# Shaping a nanobody against a MoaD/ThiS family protein

The starting design is a 122-residue nanobody that sets its CDR loops against a MoaD/ThiS family protein from an unclassified Brevundimonas. Every structure and binding outcome here is an in silico prediction, drawn from a model's assessment of the interface rather than from measurement.

Target sequence: MGPYTLTVFYKGQPGVAETAHATRAPEVLAKIAELLEKHKGCERIRVSSLNAHLFTVDCHGNTVEE

Starting nanobody: ELQLVESGGGLVQAGGSLTVSCAASGFTFSRYAMGWSRQAPGKERELVAGIDPLGGITYADTVKGRFTISRDNAKNTLYLQMNSLKPEDTAMYYCARIKLVLGLSWSNVDYWGQGTQVTVSG

Predicted structure:
Amino acid sequence: MGPYTLTVFYKGQPGVAETAHATRAPEVLAKIAELLEKHKGCERIRVSSLNAHLFTVDCHGNTVEE
Amino acid sequence: ELQLVESGGGLVQAGGSLTVSCAASGFTFSRYAMGWSRQAPGKERELVAGIDPLGGITYADTVKGRFTISRDNAKNTLYLQMNSLKPEDTAMYYCARIKLVLGLSWSNVDYWGQGTQVTVSG
């Protein structure tokens, strides 16, 4: 399990729909692409490292402010 | 108010070095991919370097090995160190914020600065 955690959220659903992990920075971007394909209707994917929020993308892969 | 303000441009001899900076404000700098583009007179704007929120870096082939992009998230500042400068590097250099984090397509720039002029003589 790597230092990066990716959490998928859907609008109107309580809690996390999926949690994924990545070890290295390039793997994070590849994992985002994978999750967006798997979760086409998600609201956002939140990327964190060791309890620190790094950034969040919408369902199109664009950075959004939380 | 979102702002990208470039500085550090100037006149330099071929073979020389120069660093340009971009001060960012009005958004959470650390969360965005950022980049540098350039435009020479009569030429199309060219993206030369990009850096994502996780520190992944991409360079155009024309500057690879000579230019170094970096960021300081604590100071909300983006840098471009330019070494081994050539007359063809002469251009206005623009700081850019890149919206899409996947497949850093330079067509996904949503804000540009006013630019700083770099002129390489000799």
């Amino acid at each position: 399990m790597g230092p990066y955690t990716l959490t998928v959220f859907y609008k109107g659903q309580p809690g996390v729909a999926e949690t994924a992990h990545a070890t290295r920075a390039p793997e994070v971007l590849a994992k985002i692409a994978e999750l967006l394909e798997k979760h086409k209707g998600c609201e956002r994917i939140r990327v964190s490292s060791l309890n620190a929020h790094l950034f969040t993308v919408d369902c199109h892969g664009n950075t959004v402010e939380e | 108010e979102l702002q990208l303000v470039e500085s550090g441009g100037g006149l330099v001899q071929a073979g020389g070095s120069l660093t340009v900076s971009c001060a960012a404000s009005g958004f959470t700098f650390s969360r965005y991919a950022m980049g540098w583009s350039r435009q020479a007179p009569g030429k199309e704007r060219e993206l030369v370097a990009g850096i994502d929120p996780l520190g992944g870096i991409t360079y155009a082939d024309t500057v690879k090995g000579r230019f170094t992009i970096s960021r300081d998230n604590a100071k909300n500042t983006l840098y471009l160190q330019m070494n081994s400068l050539k007359p063809e590097d002469t251009a206005m250099y623009y700081c850019a914020r890149i919206k899409l984090v996947l497949g850093l397509s330079w067509s996904n720039v949503d804000y540009w600065g006013q630019g700083t002029q770099v002129t390489v003589s000799g």

Residues are numbered sequentially along each chain, not by an antibody scheme.

In CDR1, Thr28, Arg31 and Tyr32 gather around target Glu65. In CDR2, Pro53 and Leu54 lean on Phe55 in a target strand, and the leucine also reaches Ala25 and Val28 in a target helix. In CDR3, Lys99, Leu100 and Val101 run along the target loop from Gly61 to Thr63, while the binder's Leu102 rests on the helix.

## The target loop and neighbouring strand

Problem: What happens with Tyr32Trp in CDR1 and Leu100Asn in CDR3?

Solution: The modelled interface improves greatly, and this mutant becomes the incumbent, the design on which further swaps are made. Like the tyrosine, Trp32 lies against target Thr63 and Glu65 and hydrogen-bonds to the latter. Asn100 keeps the leucine's contact with target Gly61 and adds hydrogen bonds to Asn62 and the His60 backbone. An amide plausibly suits this polar loop, though this mutant alone cannot divide the credit.

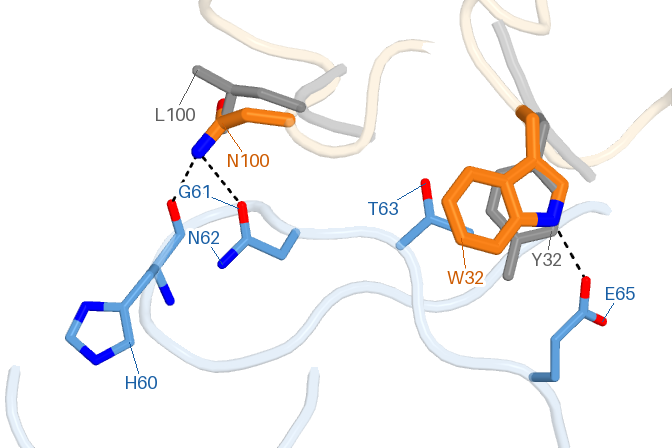
Leu100Asn and Tyr32Trp, with old side chains gray and new ones orange, beside target His60, Gly61, Asn62, Thr63 and Glu65 in blue. These views use one predicted model apiece and draw its polar contacts as dashes; the text follows the consensus of the predictions, so the two can differ.

Problem: How does Val101Thr fare, with a hydroxyl replacing a methyl in CDR3?

Solution: It is predicted to impair binding, so valine stays. Threonine preserves the backbone pairing with target Gly61 and the contact with Phe55, and gains a hydrogen bond to Thr63. However, it loses target Leu29 and Val57, which valine touches in the incumbent. Nonpolar packing seems worth more here than the added bond.

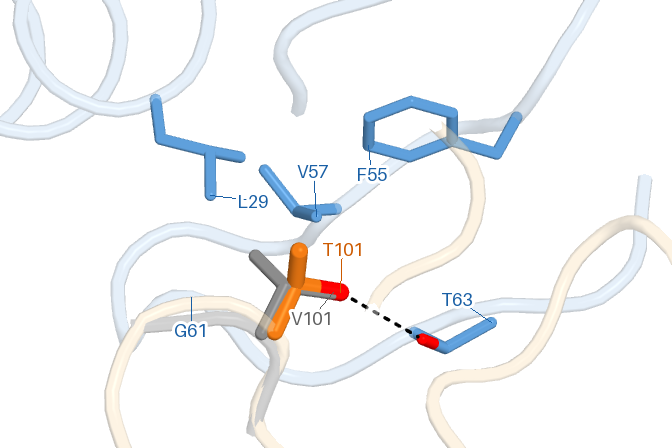
Val101Thr among target Leu29, Phe55, Val57, Gly61 and Thr63.

Problem: What follows from shortening a CDR1 side chain with Arg31Ala?

Solution: The swap is expected to help and joins the incumbent. Arginine's salt bridge to target Glu65 and its contacts with His53 disappear, while alanine still touches Phe55 and bonds through its backbone to Thr63. Elsewhere, binder Thr28 gains hydrogen bonds to target Glu65, binder Leu54 reaches target Leu29, and binder Lys99 gives up a bond to target Thr63. The loops may settle in a way that outweighs the lost charge pair.

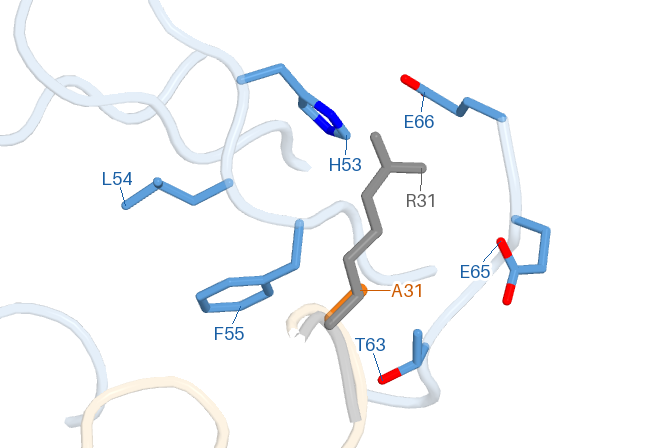
Arg31Ala near target His53, Phe55, Thr63 and Glu65.

## The helix and its hydrophobic patch

Problem: What does moving a methyl branch do, as in the CDR3 swap Leu102Ile?

Solution: The mutant scores below the incumbent and is set aside. Leucine spans target Leu29, Ile32 and Ala33, whereas isoleucine misses Leu29. Since both are hydrophobic and equal in size, shape is the likely difference.

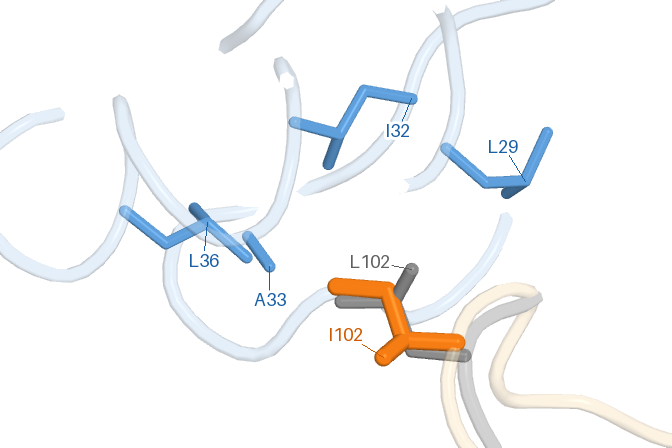
Leu102Ile beside target Leu29, Ile32, Ala33 and Leu36.

Problem: What should we expect from Leu54Arg in CDR2 with Asn100Phe in CDR3?

Solution: The pair is predicted to be severely damaging, and neither is kept. In the incumbent, binder Leu54 nestles among target Ala25, Val28, Leu29 and Phe55, and Asn100 hydrogen-bonds to the target loop. The mutant cannot be placed reliably, so its contacts are unknown. A charge on a nonpolar patch, the loss of the amide, or both could be responsible.

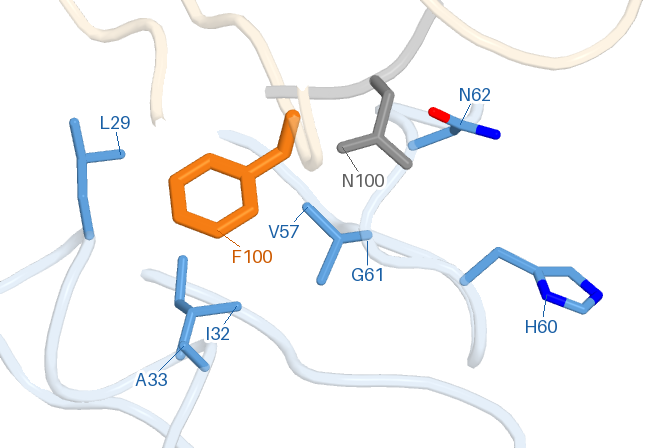
Asn100Phe with target residues including Leu29, Ile32, His60, Gly61 and Asn62.

Problem: How about Leu54Phe in CDR2 together with Lys99Arg in CDR3?

Solution: The modelled interface deteriorates sharply, and the incumbent stands. Phenylalanine keeps the leucine's partners and adds target Tyr4 and the target's own Leu54. Binder Arg99 retains the backbone pairing with target Thr63 but leaves Asn62, and binder Trp32 stops resting against target Glu65. The larger side chains may shift the fit, although their shares cannot be separated here.

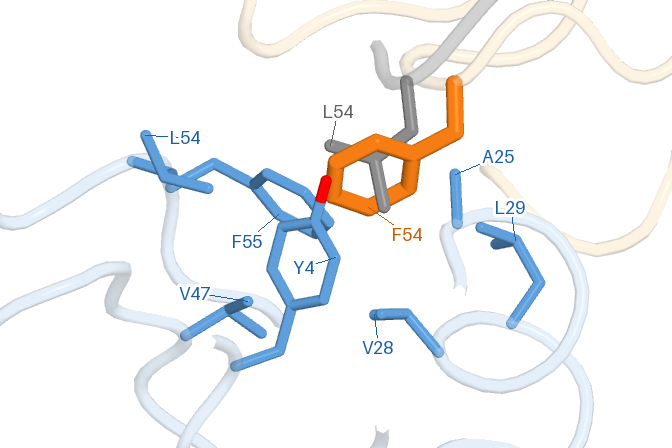
Binder Leu54Phe amid target Tyr4, Ala25, Val28, Leu29, Leu54 and Phe55.

## In and around the CDR2 and CDR3 footprint

Problem: What comes of Ile57Thr in CDR2 and Trp106Glu in CDR3?

Solution: Together they are predicted to be advantageous, and both are carried forward. Neither position touches the target consistently, before or after, and the only new contact is between binder Leu54 and target Tyr4. The contacts offer little explanation, though an indirect effect on the loops is possible.

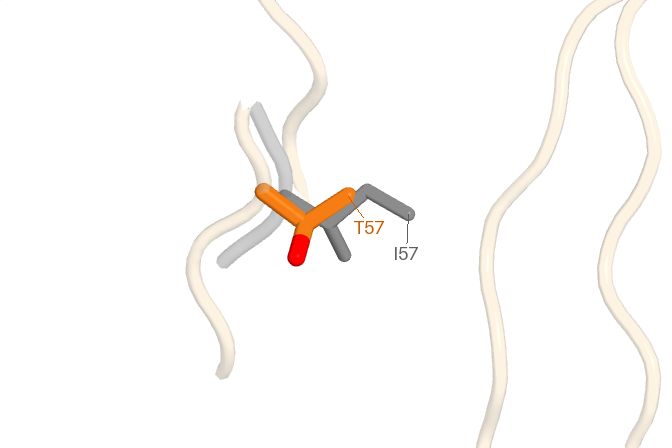
Ile57Thr, with no target residue near enough to be drawn.

Problem: Where does a mutant with Pro53Ser in CDR2 and Asn100Leu in CDR3 land?

Solution: It scores below the incumbent and is dropped. Serine only grazes target Phe55, on which proline sits. Leucine still meets target Gly61 but cannot make the amide's hydrogen bonds to His60 and Asn62. A backbone bond to target Thr63 is lost at binder Ala31 and gained at Lys99, while binder Asp52 and Leu54 part from target Leu29 and Tyr4, respectively. Either swap could account for the decline.

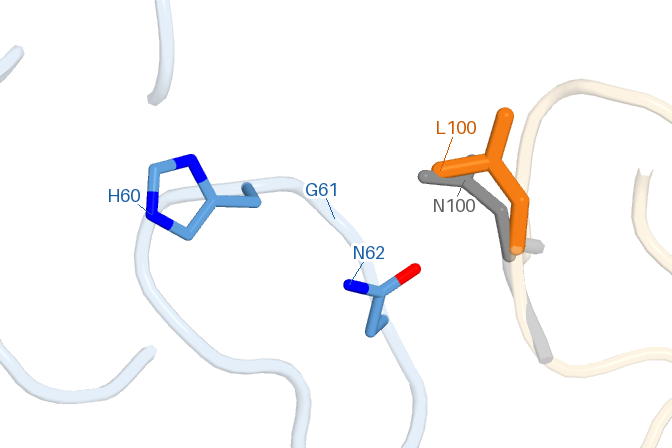
Asn100Leu alongside target His60, Gly61 and Asn62.

Problem: What does a large aromatic ring do in CDR3, with Leu102Trp?

Solution: It is expected to hurt badly, so leucine remains. Tryptophan keeps target Leu29, Ile32 and Ala33, extends to Leu36 and Gly61, and hydrogen-bonds to the Leu29 backbone. Meanwhile, binder Asn100 loses its contact with target Gly61, and binder Leu54 loses target Tyr4. The ring may win its contacts by disturbing the surrounding fit.

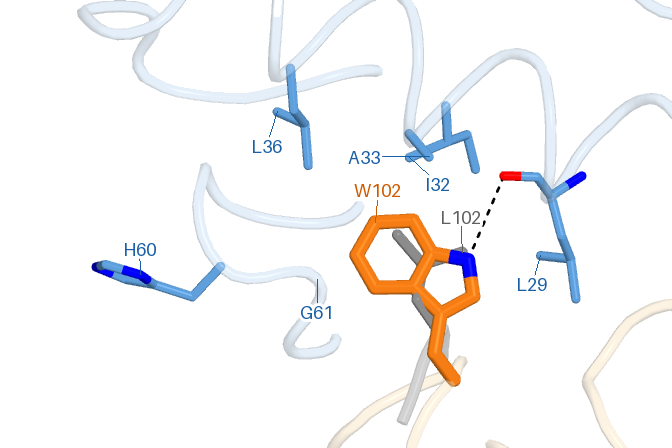
Leu102Trp with target Leu29, Ile32, Ala33, Leu36, His60 and Gly61.

Problem: What is the effect of removing a CDR2 charge with Asp52Asn?

Solution: The swap is predicted to be tolerated, scoring about level, and is not adopted. Either side chain touches target Leu29, so the charge seems unimportant. Binder Leu54 again loses target Tyr4, suggesting that this contact is dispensable.

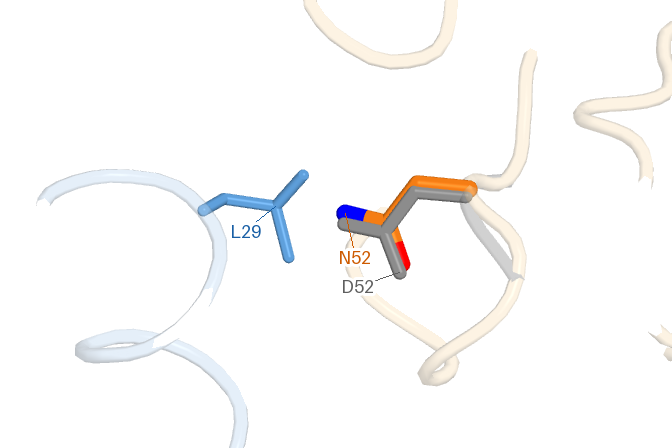
Asp52Asn next to target Leu29.

Problem: How does the CDR2 swap Leu54Phe behave on its own?

Solution: It is predicted to impair binding, and the incumbent holds. The ring retains target Tyr4, Ala25, Val28, Leu29 and Phe55 and adds the target's Leu54, so lost contacts are not the explanation. Leucine may simply match the contour better. The drop is smaller than it is alongside Lys99Arg, although the incumbent has also changed.

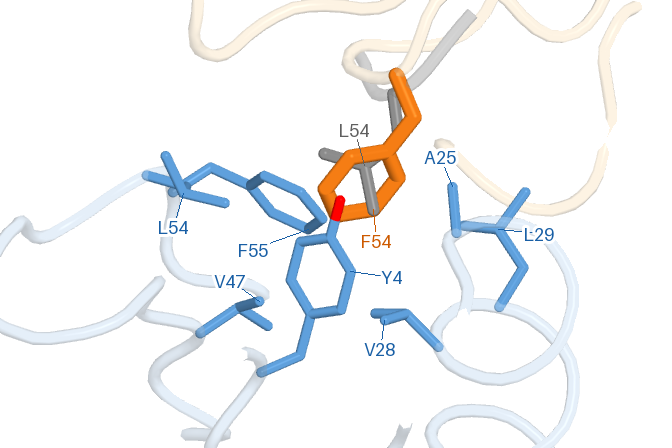
Binder Leu54Phe surrounded by target Tyr4, Ala25, Val28, Leu29, Leu54 and Phe55.

Problem: What if CDR3 moves its polar group along by one position, with Asn100Leu and Val101Thr?

Solution: The modelled interface deteriorates, and both swaps are discarded. Leu100 forfeits the hydrogen bonds to target His60 and Asn62, while Thr101 trades target Leu29 and Val57 for a bond to Thr63. Once more, binder Lys99 gains a backbone bond to target Thr63 as Ala31 loses its own, and target Tyr4 falls out of contact. Where the polarity sits appears to matter.

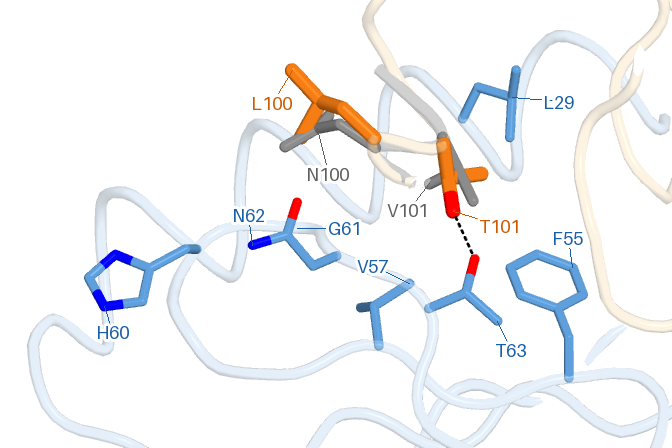
Val101Thr and Asn100Leu with target Leu29, Phe55, Val57 and His60 through Thr63.

## From the helix across to CDR1

Problem: What do tyrosines bring, with Thr28Tyr in CDR1 and Leu102Tyr in CDR3?

Solution: This mutant scores far below the incumbent and goes no further. Tyr28 keeps the backbone bond to target Glu65 but replaces threonine's side-chain bond with packing. Tyr102 retains the leucine's partners, adds target Gly61 and bonds to the backbones of Leu29 and Ala33, while binder Leu54 loses target Tyr4. The resemblance to Leu102Trp suggests excess bulk at the helix, but Thr28Tyr may contribute.

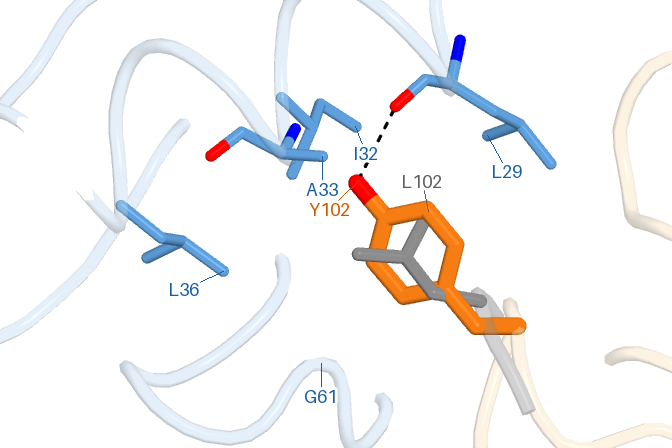
Leu102Tyr near target Leu29, Ile32, Ala33, Leu36 and Gly61.

Problem: How do adjacent CDR3 lysines perform, with Val101Lys and Leu102Lys?

Solution: They are expected to hurt greatly, and neither is retained. No dependable binding arrangement emerges. In the incumbent these positions cover target Leu29, Ile32, Ala33, Phe55 and Val57, a nonpolar surface that probably cannot repay the cost of stripping water from charged groups.

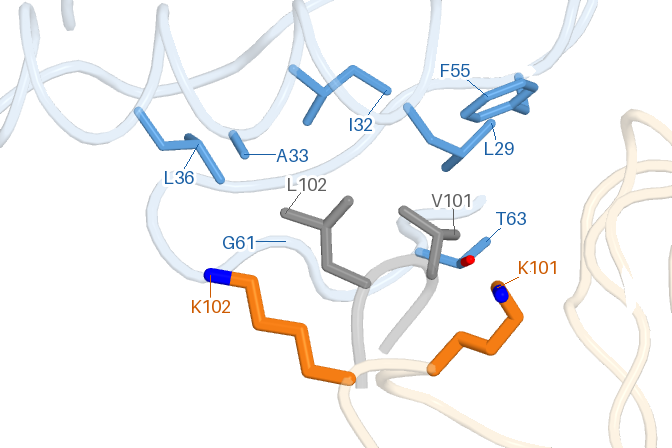
Val101Lys and Leu102Lys, laid onto the earlier design's pose, with target Leu29, Ile32, Ala33 and Phe55.

Problem: What results from Trp32Tyr in CDR1 combined with Asp52Asn in CDR2?

Solution: Predicted binding is essentially unchanged, and so the incumbent stays. Tyr32 reproduces tryptophan's contacts with target Thr63 and Glu65, and Asn52 still meets target Leu29. Because Asp52Asn is also neutral alone, either ring seems to serve at binder position 32. By inference, Leu100Asn probably supplies most of the first mutant's gain.

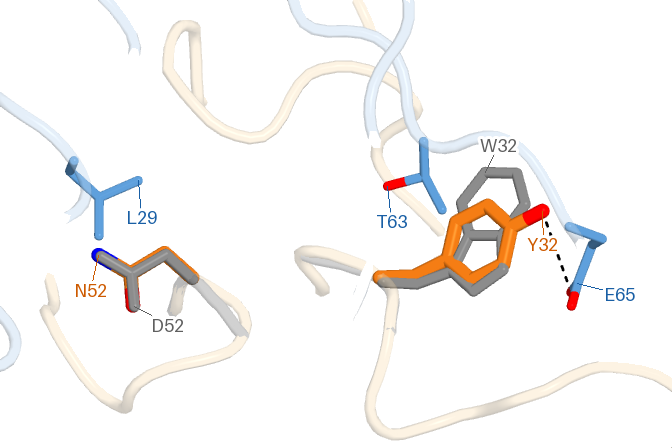
Trp32Tyr and Asp52Asn with target Leu29, Thr63 and Glu65.

Problem: How does Ala31Phe in CDR1 do alongside Lys99Arg in CDR3?

Solution: The pair scores about the same as the incumbent and is not taken up. Phe31 keeps alanine's contacts with target Phe55 and Thr63 and adds the target's His53 and Leu54. This time Arg99 matches lysine, touching target Asn62 and pairing with the Thr63 backbone. Unless the swaps offset each other, binder position 31 has room for bulk, so alanine's advantage over arginine is unlikely to be size alone.

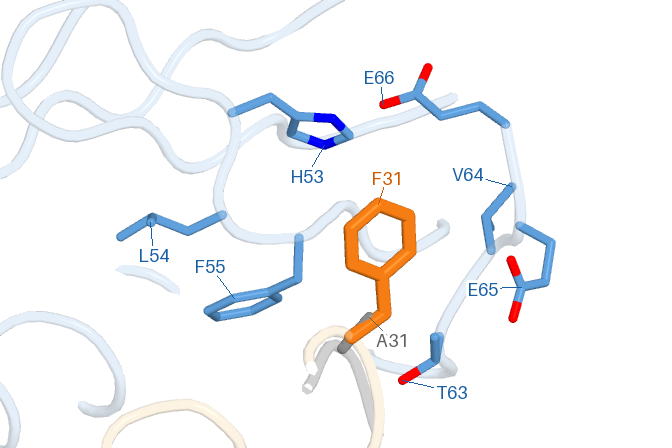
Ala31Phe beside target His53, Leu54, Phe55, Thr63 and Glu65.

## The whole interface

The best design overall carries Arg31Ala, Tyr32Trp, Ile57Thr, Leu100Asn and Trp106Glu. It scores far above the start, and its interface is modelled with confidence.

Final nanobody: ELQLVESGGGLVQAGGSLTVSCAASGFTFSAWAMGWSRQAPGKERELVAGIDPLGGTTYADTVKGRFTISRDNAKNTLYLQMNSLKPEDTAMYYCARIKNVLGLSESNVDYWGQGTQVTVSG

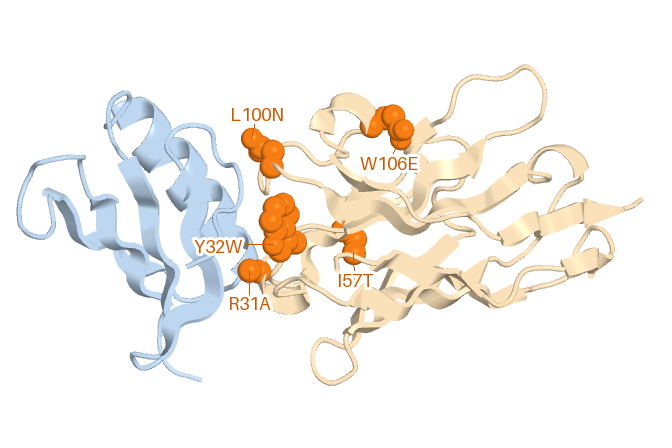
The final complex, with the target pale blue, the binder pale orange and side chains that differ from the start as orange spheres.

The predictions favor medium-sized aliphatic side chains against the target's helix and strand: leucine at binder positions 54 and 102, and valine at 101. Along the target loop, they favor asparagine at binder position 100, flanked by backbone pairing from positions 99 and 101. Binder Pro53 and Thr28 are reasonable to keep against target Phe55 and Glu65, respectively, though neither is varied alone.

There is more predicted latitude elsewhere in the binder: tyrosine or tryptophan at 32, aspartate or asparagine at 52, and alanine or perhaps phenylalanine in preference to arginine at 31. Just outside the contact surface, Thr57 and Glu106 are favored as a pair.

The predictions argue against aromatic rings at binder positions 54 and 102, isoleucine at 102 and threonine at 101. On the evidence of paired swaps, they also disfavor hydrophobic residues at 100 and positive charges at 54, 101 and 102. On this target, matching shape and polarity appears to count for more than adding contacts.